The target is human low molecular weight phosphotyrosine protein phosphatase, an enzyme that removes phosphate from phosphotyrosine. Its site for the binder spans tyrosine-bearing loops and neighboring helices rich in basic residues.

Target sequence: AEQATKSVLFVCLGNICRSPIAEAVFRKLVTDQNISENWRVDSAATSGYEIGNPPDYRGQSCMKRHGIPMSHVARQITKEDFATFDYILCMDESNLRDLNRKSNQVKTCKAKIELLGSYDPQKQLIIEDPYYGNDSDFETVYQQCVRCCRAFLEKAH

The starting design was a helical minibinder of 84 residues: GRLSLEQMVRTEAELFRPVEEFNRAAEELWELDDEDEEVRRRLEREIARAPRAIKELYLFKRYLIENLSPAEFREVRRRGEALV

Computed backbone of the complex, before any changes:
């Protein structure tokens, strides 16, 4: 049967450190499998602190080392996102609390709201914010995103 | 030369204040059910006004990372944000 279009929104606090990495990793996975036409892929923030900014340069450096293109302009999640995305996948418990609170204020929530780390075969549930960390913290985020996005893609088919 | 830690804290607070004010406004607007066209237009205007402060804080973060240890960076950000 023909694959219906699916949609995933990756979410973190500021949309510059974690969720752009997850978005870029997932977009590369579906592109490499020639199914990018079947997926709407995006990322957003729970907060407005970074609106308009590109990803954090440390994350950009990490993704360049791994040869994965990443281009994004930070934005805050909208009420429409809850109504139009199939999945909203976030990074930590604070993100999840904020998303659940926001979803209670919308008329329609189609989205399944989950921790991205719940898909990790290695059971690293929380993808920690690398904002105050170093390059190895960004590498850890990247590796977690790769494992989780692969597992998510397998289950979502 | 390089800013002192106290100067970095003050600069962080000055840059963060308008960003925090914008973020608080956006959160308050989210809690209004059935937001109408006027509320949406106001938020869009606020986003348009906010980019300079948000961008300046983003660039200042790069300066802090380049000049401080991770622990110092965390402390400057914590102290600067606490002043707001």
């Amino acid at each position: 049967a023909e694959q219906a279009t699916k949609s995933v929104l990756f979410v973190c606090l500021g949309n510059i450190c974690r969720s752009p990495i997850a978005e870029a990793v997932f977009r590369k996975l579906v592109t490499d499998q020639n199914i990018s036409e079947n997926w709407r892929v995006d990322s957003a923030a729970t907060s407005g602190y970074e609106i308009g900014n590109p990803p954090d340069y440390r994350g950009q450096s990490c993704m360049k080392r791994h040869g994965i293109p990443m281009s994004h302009v930070a934005r805050q999640i909208t009420k429409e996102d809850f109504a139009t995305f199939d999945y909203i996948l976030c990074m930590d418990e604070s993100n999840l609390r904020d998303l659940n609170r926001k979803s209670n204020q919308v008329k329609t929530c189609k989205a399944k709201i989950e921790l991205l780390g719940s898909y990790d075969p290695q059971k690293q549930l929380i993808i920690e914010d690398p904002y105050y960390g170093n390059d190895s913290d960004f590498e850890t985020v990247y590796q977690q995103c790769v494992r989780c996005c692969r597992a998510f893609l397998e289950k979502a088919h | 030369g390089r800013l002192s830690l106290e100067q970095m804290v003050r600069t962080e607070a000055e840059l963060f204040r308008p960003v925090e004010e914008f973020n608080r406004a956006a959160e308050e607007l989210w809690e209004l059910d059935d937001e109408d066209e006027e509320v949406r237009r106001r938020l869009e205007r606020e986003i348009a006004r906010a980019p300079r402060a948000i961008k300046e804080l983003y660039l200042f973060k790069r300066y802090l990372i380049e000049n401080l240890s991770p622990a110092e960076f965390r402390e400057v950000r914590r102290r600067g944000e606490a002043l707001v």

All structures and binding effects described here came from computation rather than measurement. Each variant was built on the current lead, initially the starting design, and compared with it. Replacements always refer to the binder.

The first variant combined W30E and D34Y. Trp30 in helix 1 lay among target residues including Lys79, Phe82 and Lys102, while loop residue Asp34 paired with target Lys107. Predicted affinity decreased. Glu30 formed a salt bridge with target Lys102 and Tyr34 met target Lys79, but these apparently could not replace the broad surface of the tryptophan ring and the lost charge pairs.

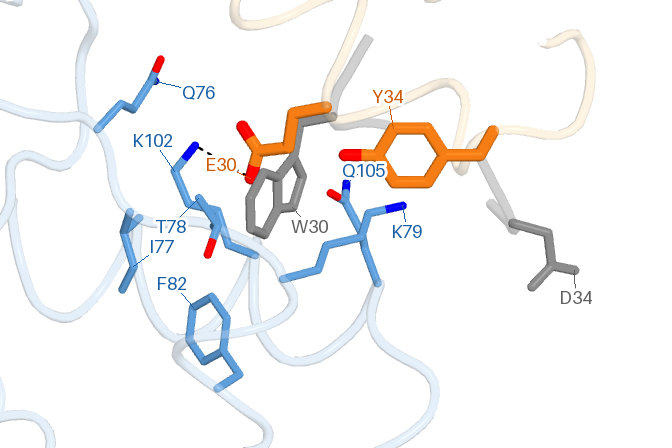
W30E and D34Y near target Lys79, Phe82 and Lys102, with old side chains gray, new ones orange and target residues blue. Here and below, any dashes link polar atoms that lie close in one sampled model; some don't hold up in repeat predictions, and the text doesn't count them.

F22I and K61Q altered Phe22 in helix 1, which rested against target Gly48 and Ile51, and Lys61 in helix 2, which paired with target Asp56 near target Arg58. The predicted effect was neutral, and the lead stayed. Ile22 only grazed the target, and Gln61 hydrogen-bonded to its Tyr131. Relief from repulsion by that arginine may have offset the lost contacts.

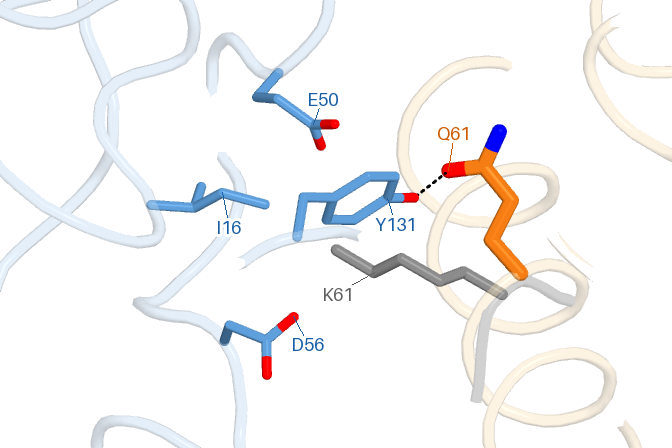
K61Q beside target Glu50, Asp56 and Tyr131.

D34W came with Y58S. Asp34 paired with target Lys107, while Tyr58 in helix 2 touched target Ile16, Asn53 and Pro54 and hydrogen-bonded to the backbone of target Pro55. This variant slightly underperformed in silico. Trp34 found no lasting partner and Ser58 scarcely reached target Asn53, suggesting that serine was too short to cover this loop.

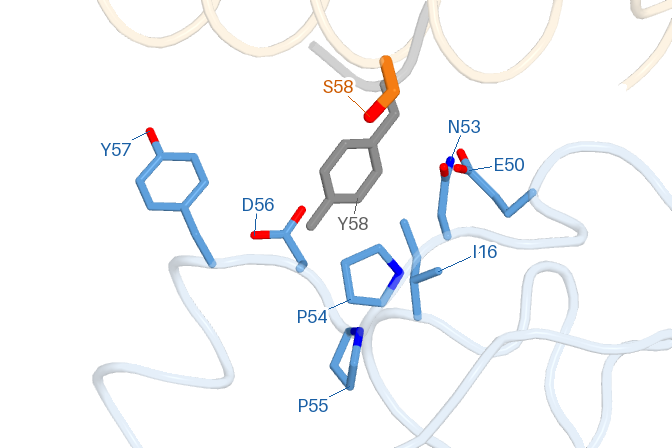
Y58S with target Ile16, Asn53, Pro54 and Pro55.

E14I in helix 1 and R78E in helix 3 replaced residues with no stable target contact. Predicted affinity was essentially unchanged, and neither was kept. Ile14 remained uninvolved and Glu78 merely brushed target Tyr132, so both positions were probably too peripheral to matter much.

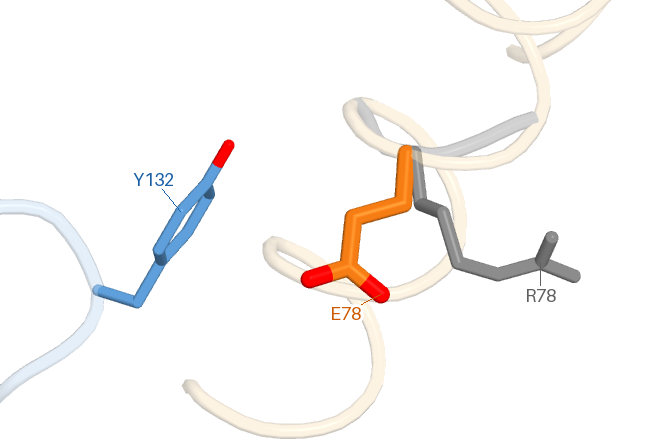
R78E near target Tyr132.

I54S and K61R both lay in helix 2. Ile54 leaned on target Glu50 and Ile51, and Lys61 engaged target Asp56 and Tyr131. The pair was expected to enhance affinity, and this variant became the current lead. Ser54 hydrogen-bonded to the target backbone at Tyr49 and Ile51, and through its own backbone to target Asn53, whereas Arg61 made only faint contacts. A small hydroxyl side chain may suit the loop's exposed peptide groups, although neither replacement was tested alone.

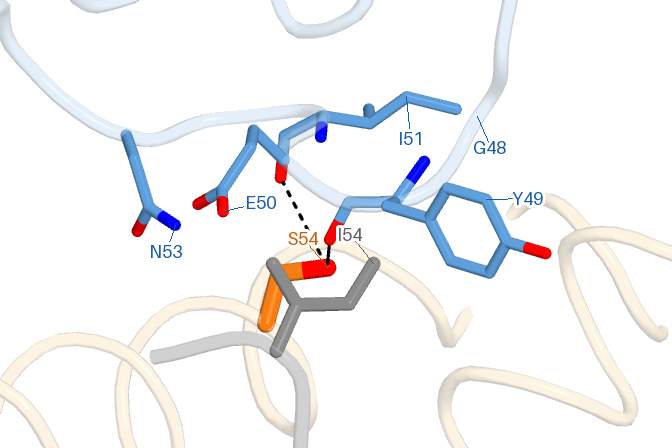
I54S against target Tyr49, Glu50, Ile51 and Asn53.

The next variant carried E12Y, L43I and F73L. Of the original residues, only Phe73 in helix 3 steadily touched the target, at Tyr131 and Tyr132. The predicted effect was negative. Leu73 retained only target Tyr132, and binder Ser54 lost its bond to target Ile51. Either loss could have mattered, and the replacements outside the interface may have acted indirectly.

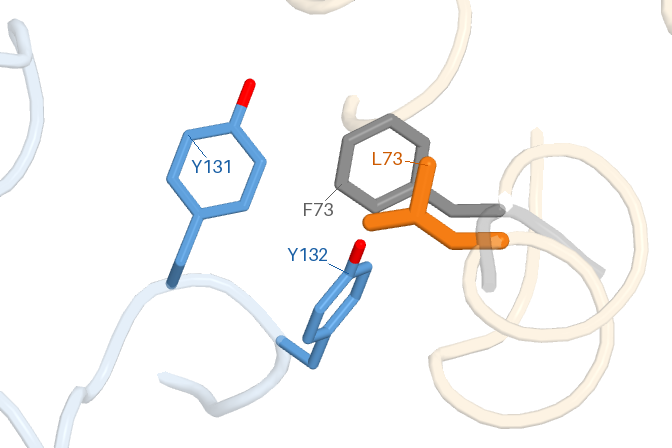
F73L beside target Tyr131 and Tyr132.

A50M, K55H and R77W followed. In helix 2, Ala50 skimmed target Ile51 and the Lys55 backbone bonded to target Asn53; in helix 3, Arg77 hydrogen-bonded to target Tyr131 and Tyr132. The variant underperformed in silico. Although Met50 gained packing against target Gly48 and Ile51, Trp77 lost target Tyr131. Flexible arginine may span the neighboring tyrosines better than a rigid ring.

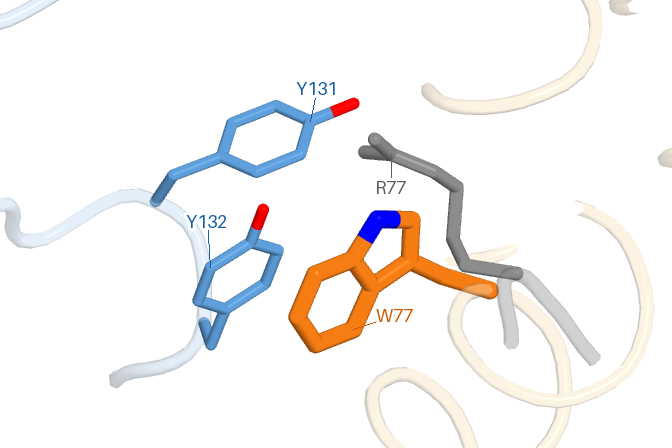
R77W with target Tyr131 and Tyr132.

E27D shortened a helix 1 residue that engaged target Gln76 and Lys102, and P70F enlarged a helix 3 residue at the edge of target Tyr132. Little change in affinity was predicted, so the lead stood. Asp27 lost the hydrogen bond and salt bridge, while Phe70 settled against target Tyr132 and Gly133. Loss and gain may have canceled.

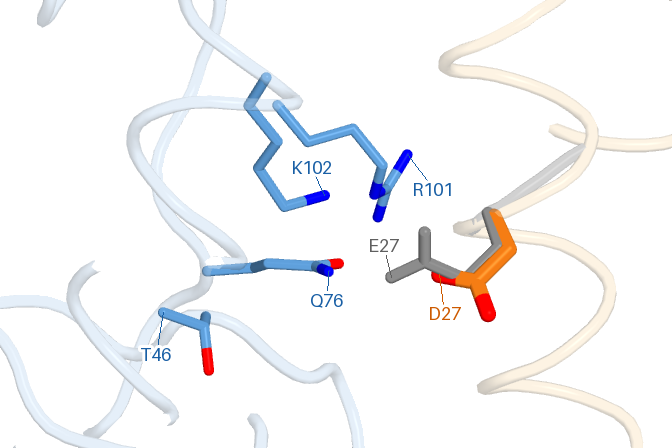
E27D near target Gln76, Arg101 and Lys102.

V19Y and P51M replaced Val19 in helix 1, which touched target Tyr49, and Pro51 in helix 2, which touched target Ile51 and Gly52. Together they were expected to reduce affinity. Both new residues kept those partners and Tyr19 added target Gly48, but binder Glu20 and Asn23 lost their hydrogen bonds to target Tyr49. The extra bulk possibly disturbed that polar network.

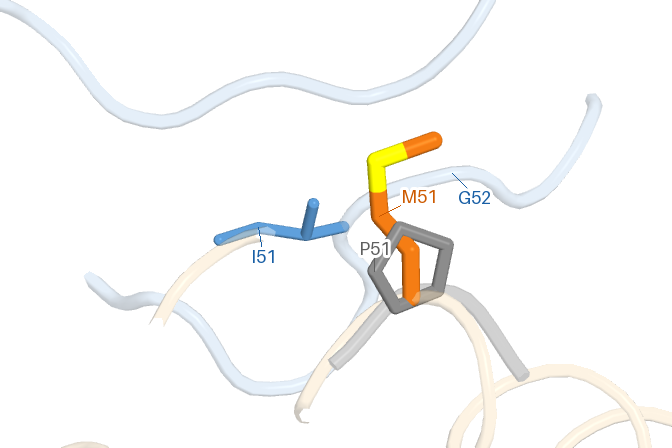
P51M against target Ile51 and Gly52.

Another variant joined P51A, R61K and F73L. Pro51 contacted target Ile51 and Gly52, Arg61 lightly met target Glu50 and Tyr131, and Phe73 lay against target Tyr131 and Tyr132. Predicted affinity increased slightly, and all three were carried forward. Ala51 kept target Ile51, Lys61 formed a salt bridge with target Glu50, and Leu73 this time held both tyrosines. The new charge pair may have helped, though binder Asn23 lost its hold on target Tyr49.

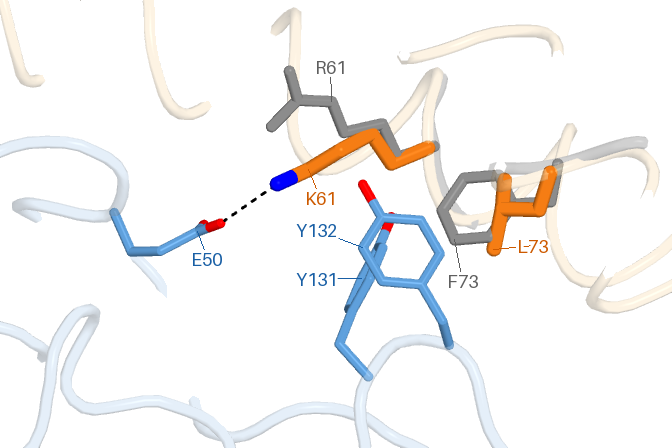
F73L and R61K with target Glu50, Tyr131 and Tyr132.

A26L was then paired with K61R. Ala26 in helix 1 hardly reached target Gln76, while Lys61 contacted target Glu50 and Tyr131. This variant outperformed the current lead in silico and replaced it. Leu26 brushed target Gly48, Ile51 and Gln76, Arg61 kept the salt bridge, and binder Asn23 and Glu27 gained hydrogen bonds to target Tyr49 and Gln76, respectively. Leucine may have seated helix 1 better. Since swaps in both directions at position 61 accompanied gains, neither basic residue was clearly preferable.

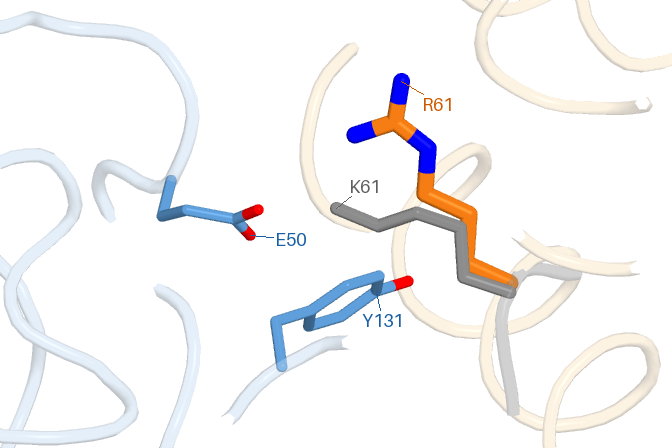
K61R beside target Glu50 and Tyr131.

L32G and I65A trimmed two hydrophobic side chains. Loop residue Leu32 bonded through its backbone to target Lys79, and Ile65 in helix 2 nestled against target Tyr57, Arg58 and Tyr131. Predicted affinity decreased. Gly32 preserved the backbone bond, but Ala65 lost steady contact. Lost packing was a likely cause, perhaps compounded by a floppier loop.

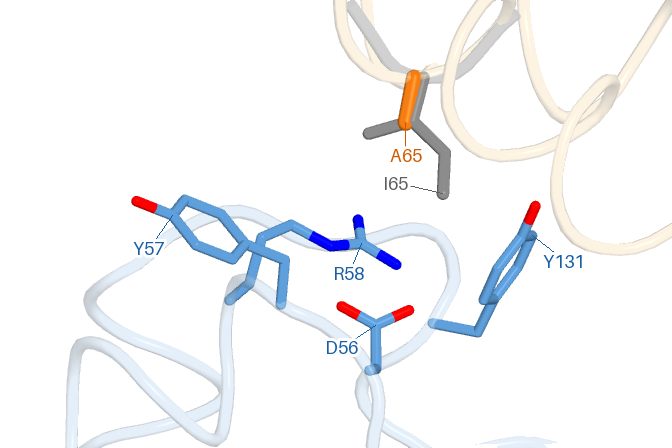
I65A near target Tyr57, Arg58 and Tyr131.

W30D, E35G and R62F came together. Trp30 occupied the patch around target Phe82, loop residue Glu35 paired with target Lys107, and Arg62 in helix 2 lay along target Tyr57. Their predicted effect was negative. Asp30 paired with target Lys102 and Phe62 added target Asp56, but the tryptophan packing and the salt bridges from binder positions 35 and 61 disappeared. Charge again seemed a poor substitute for a large ring.

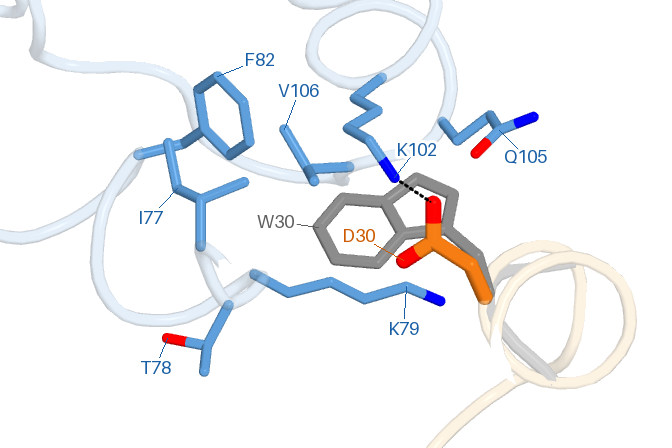
W30D among target Lys79, Phe82, Lys102 and Gln105.

L26Y, S54V and P70F involved every helix. Leu26 and Pro70 touched the target only lightly, whereas Ser54 hydrogen-bonded to target Ile51 and Asn53. The combination was expected to reduce affinity. Tyr26 bonded to the backbone of target Ile77 and Phe70 gained packing, but Val54 lost serine's hydrogen bonds. That loss may have outweighed the gains.

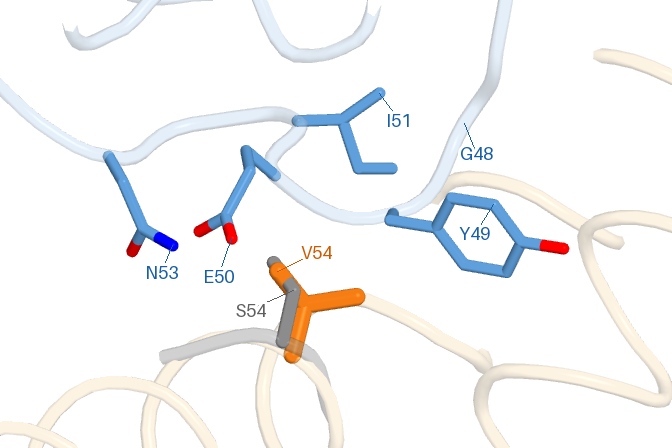
S54V beside target Glu50, Ile51 and Asn53.

W30V, S54A and R62L replaced the tryptophan beside target Phe82, the serine bonded to target Ile51 and the arginine on target Tyr57. The variant underperformed in silico. Val30 made only glancing contacts, Ala54 kept its backbone bond to target Asn53 but lost target Ile51, and Leu62 disengaged. Each loss plausibly contributed.

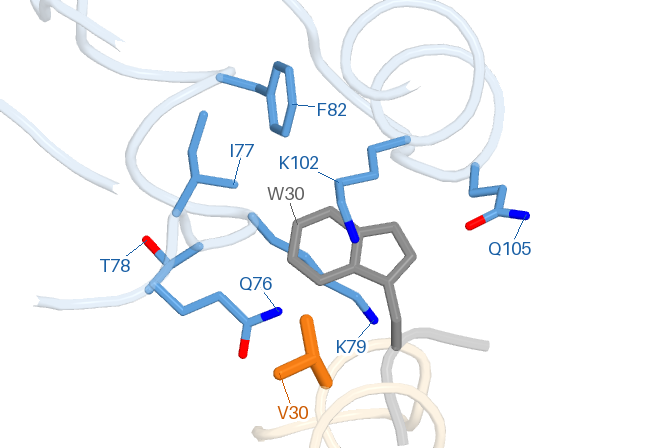
W30V near target Gln76, Lys79, Phe82 and Lys102.

The best design overall came from the eleventh variant and differed from the start by A26L, P51A, I54S, K61R and F73L. It far outperformed the starting design in silico, with a confidently predicted interface.

Final sequence: GRLSLEQMVRTEAELFRPVEEFNRALEELWELDDEDEEVRRRLEREIARAARASKELYLFRRYLIENLSPAELREVRRRGEALV

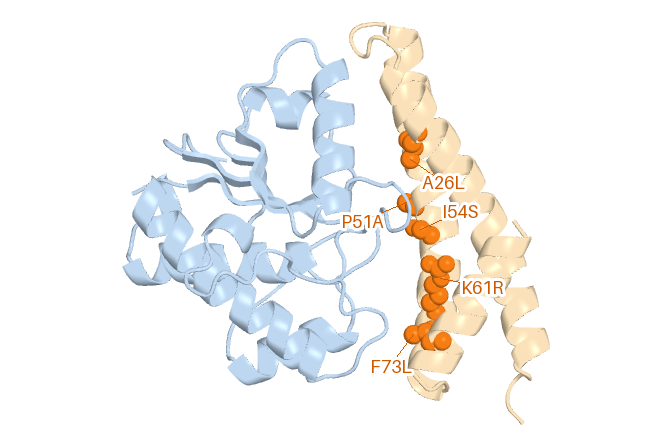
The final complex, with the target pale blue, the binder pale orange and side chains that differ from the start as orange spheres.

Because replacements were always grouped, individual preferences remain inferences. In binder helix 1, the predictions favored tryptophan at 30 for the patch around target Phe82, and compact Val19 with polar Glu20 and Asn23 around target Tyr49. Acidic binder residues at 27, 33 and 35 complemented target Arg101, Lys102 and Lys107. In helix 2, they favored a small residue at 51, serine at 54 and tyrosine at 58 to bond with the target's loop backbone, a positive charge at 61 for target Glu50, and hydrophobic bulk at 65. In helix 3, a hydrophobic residue at 73 and arginine at 77 suited target Tyr131 and Tyr132. The predictions argued against shrinking binder positions 30, 58 or 65, removing the hydroxyl at 54, or placing bulkier groups at 19, 51 or 77.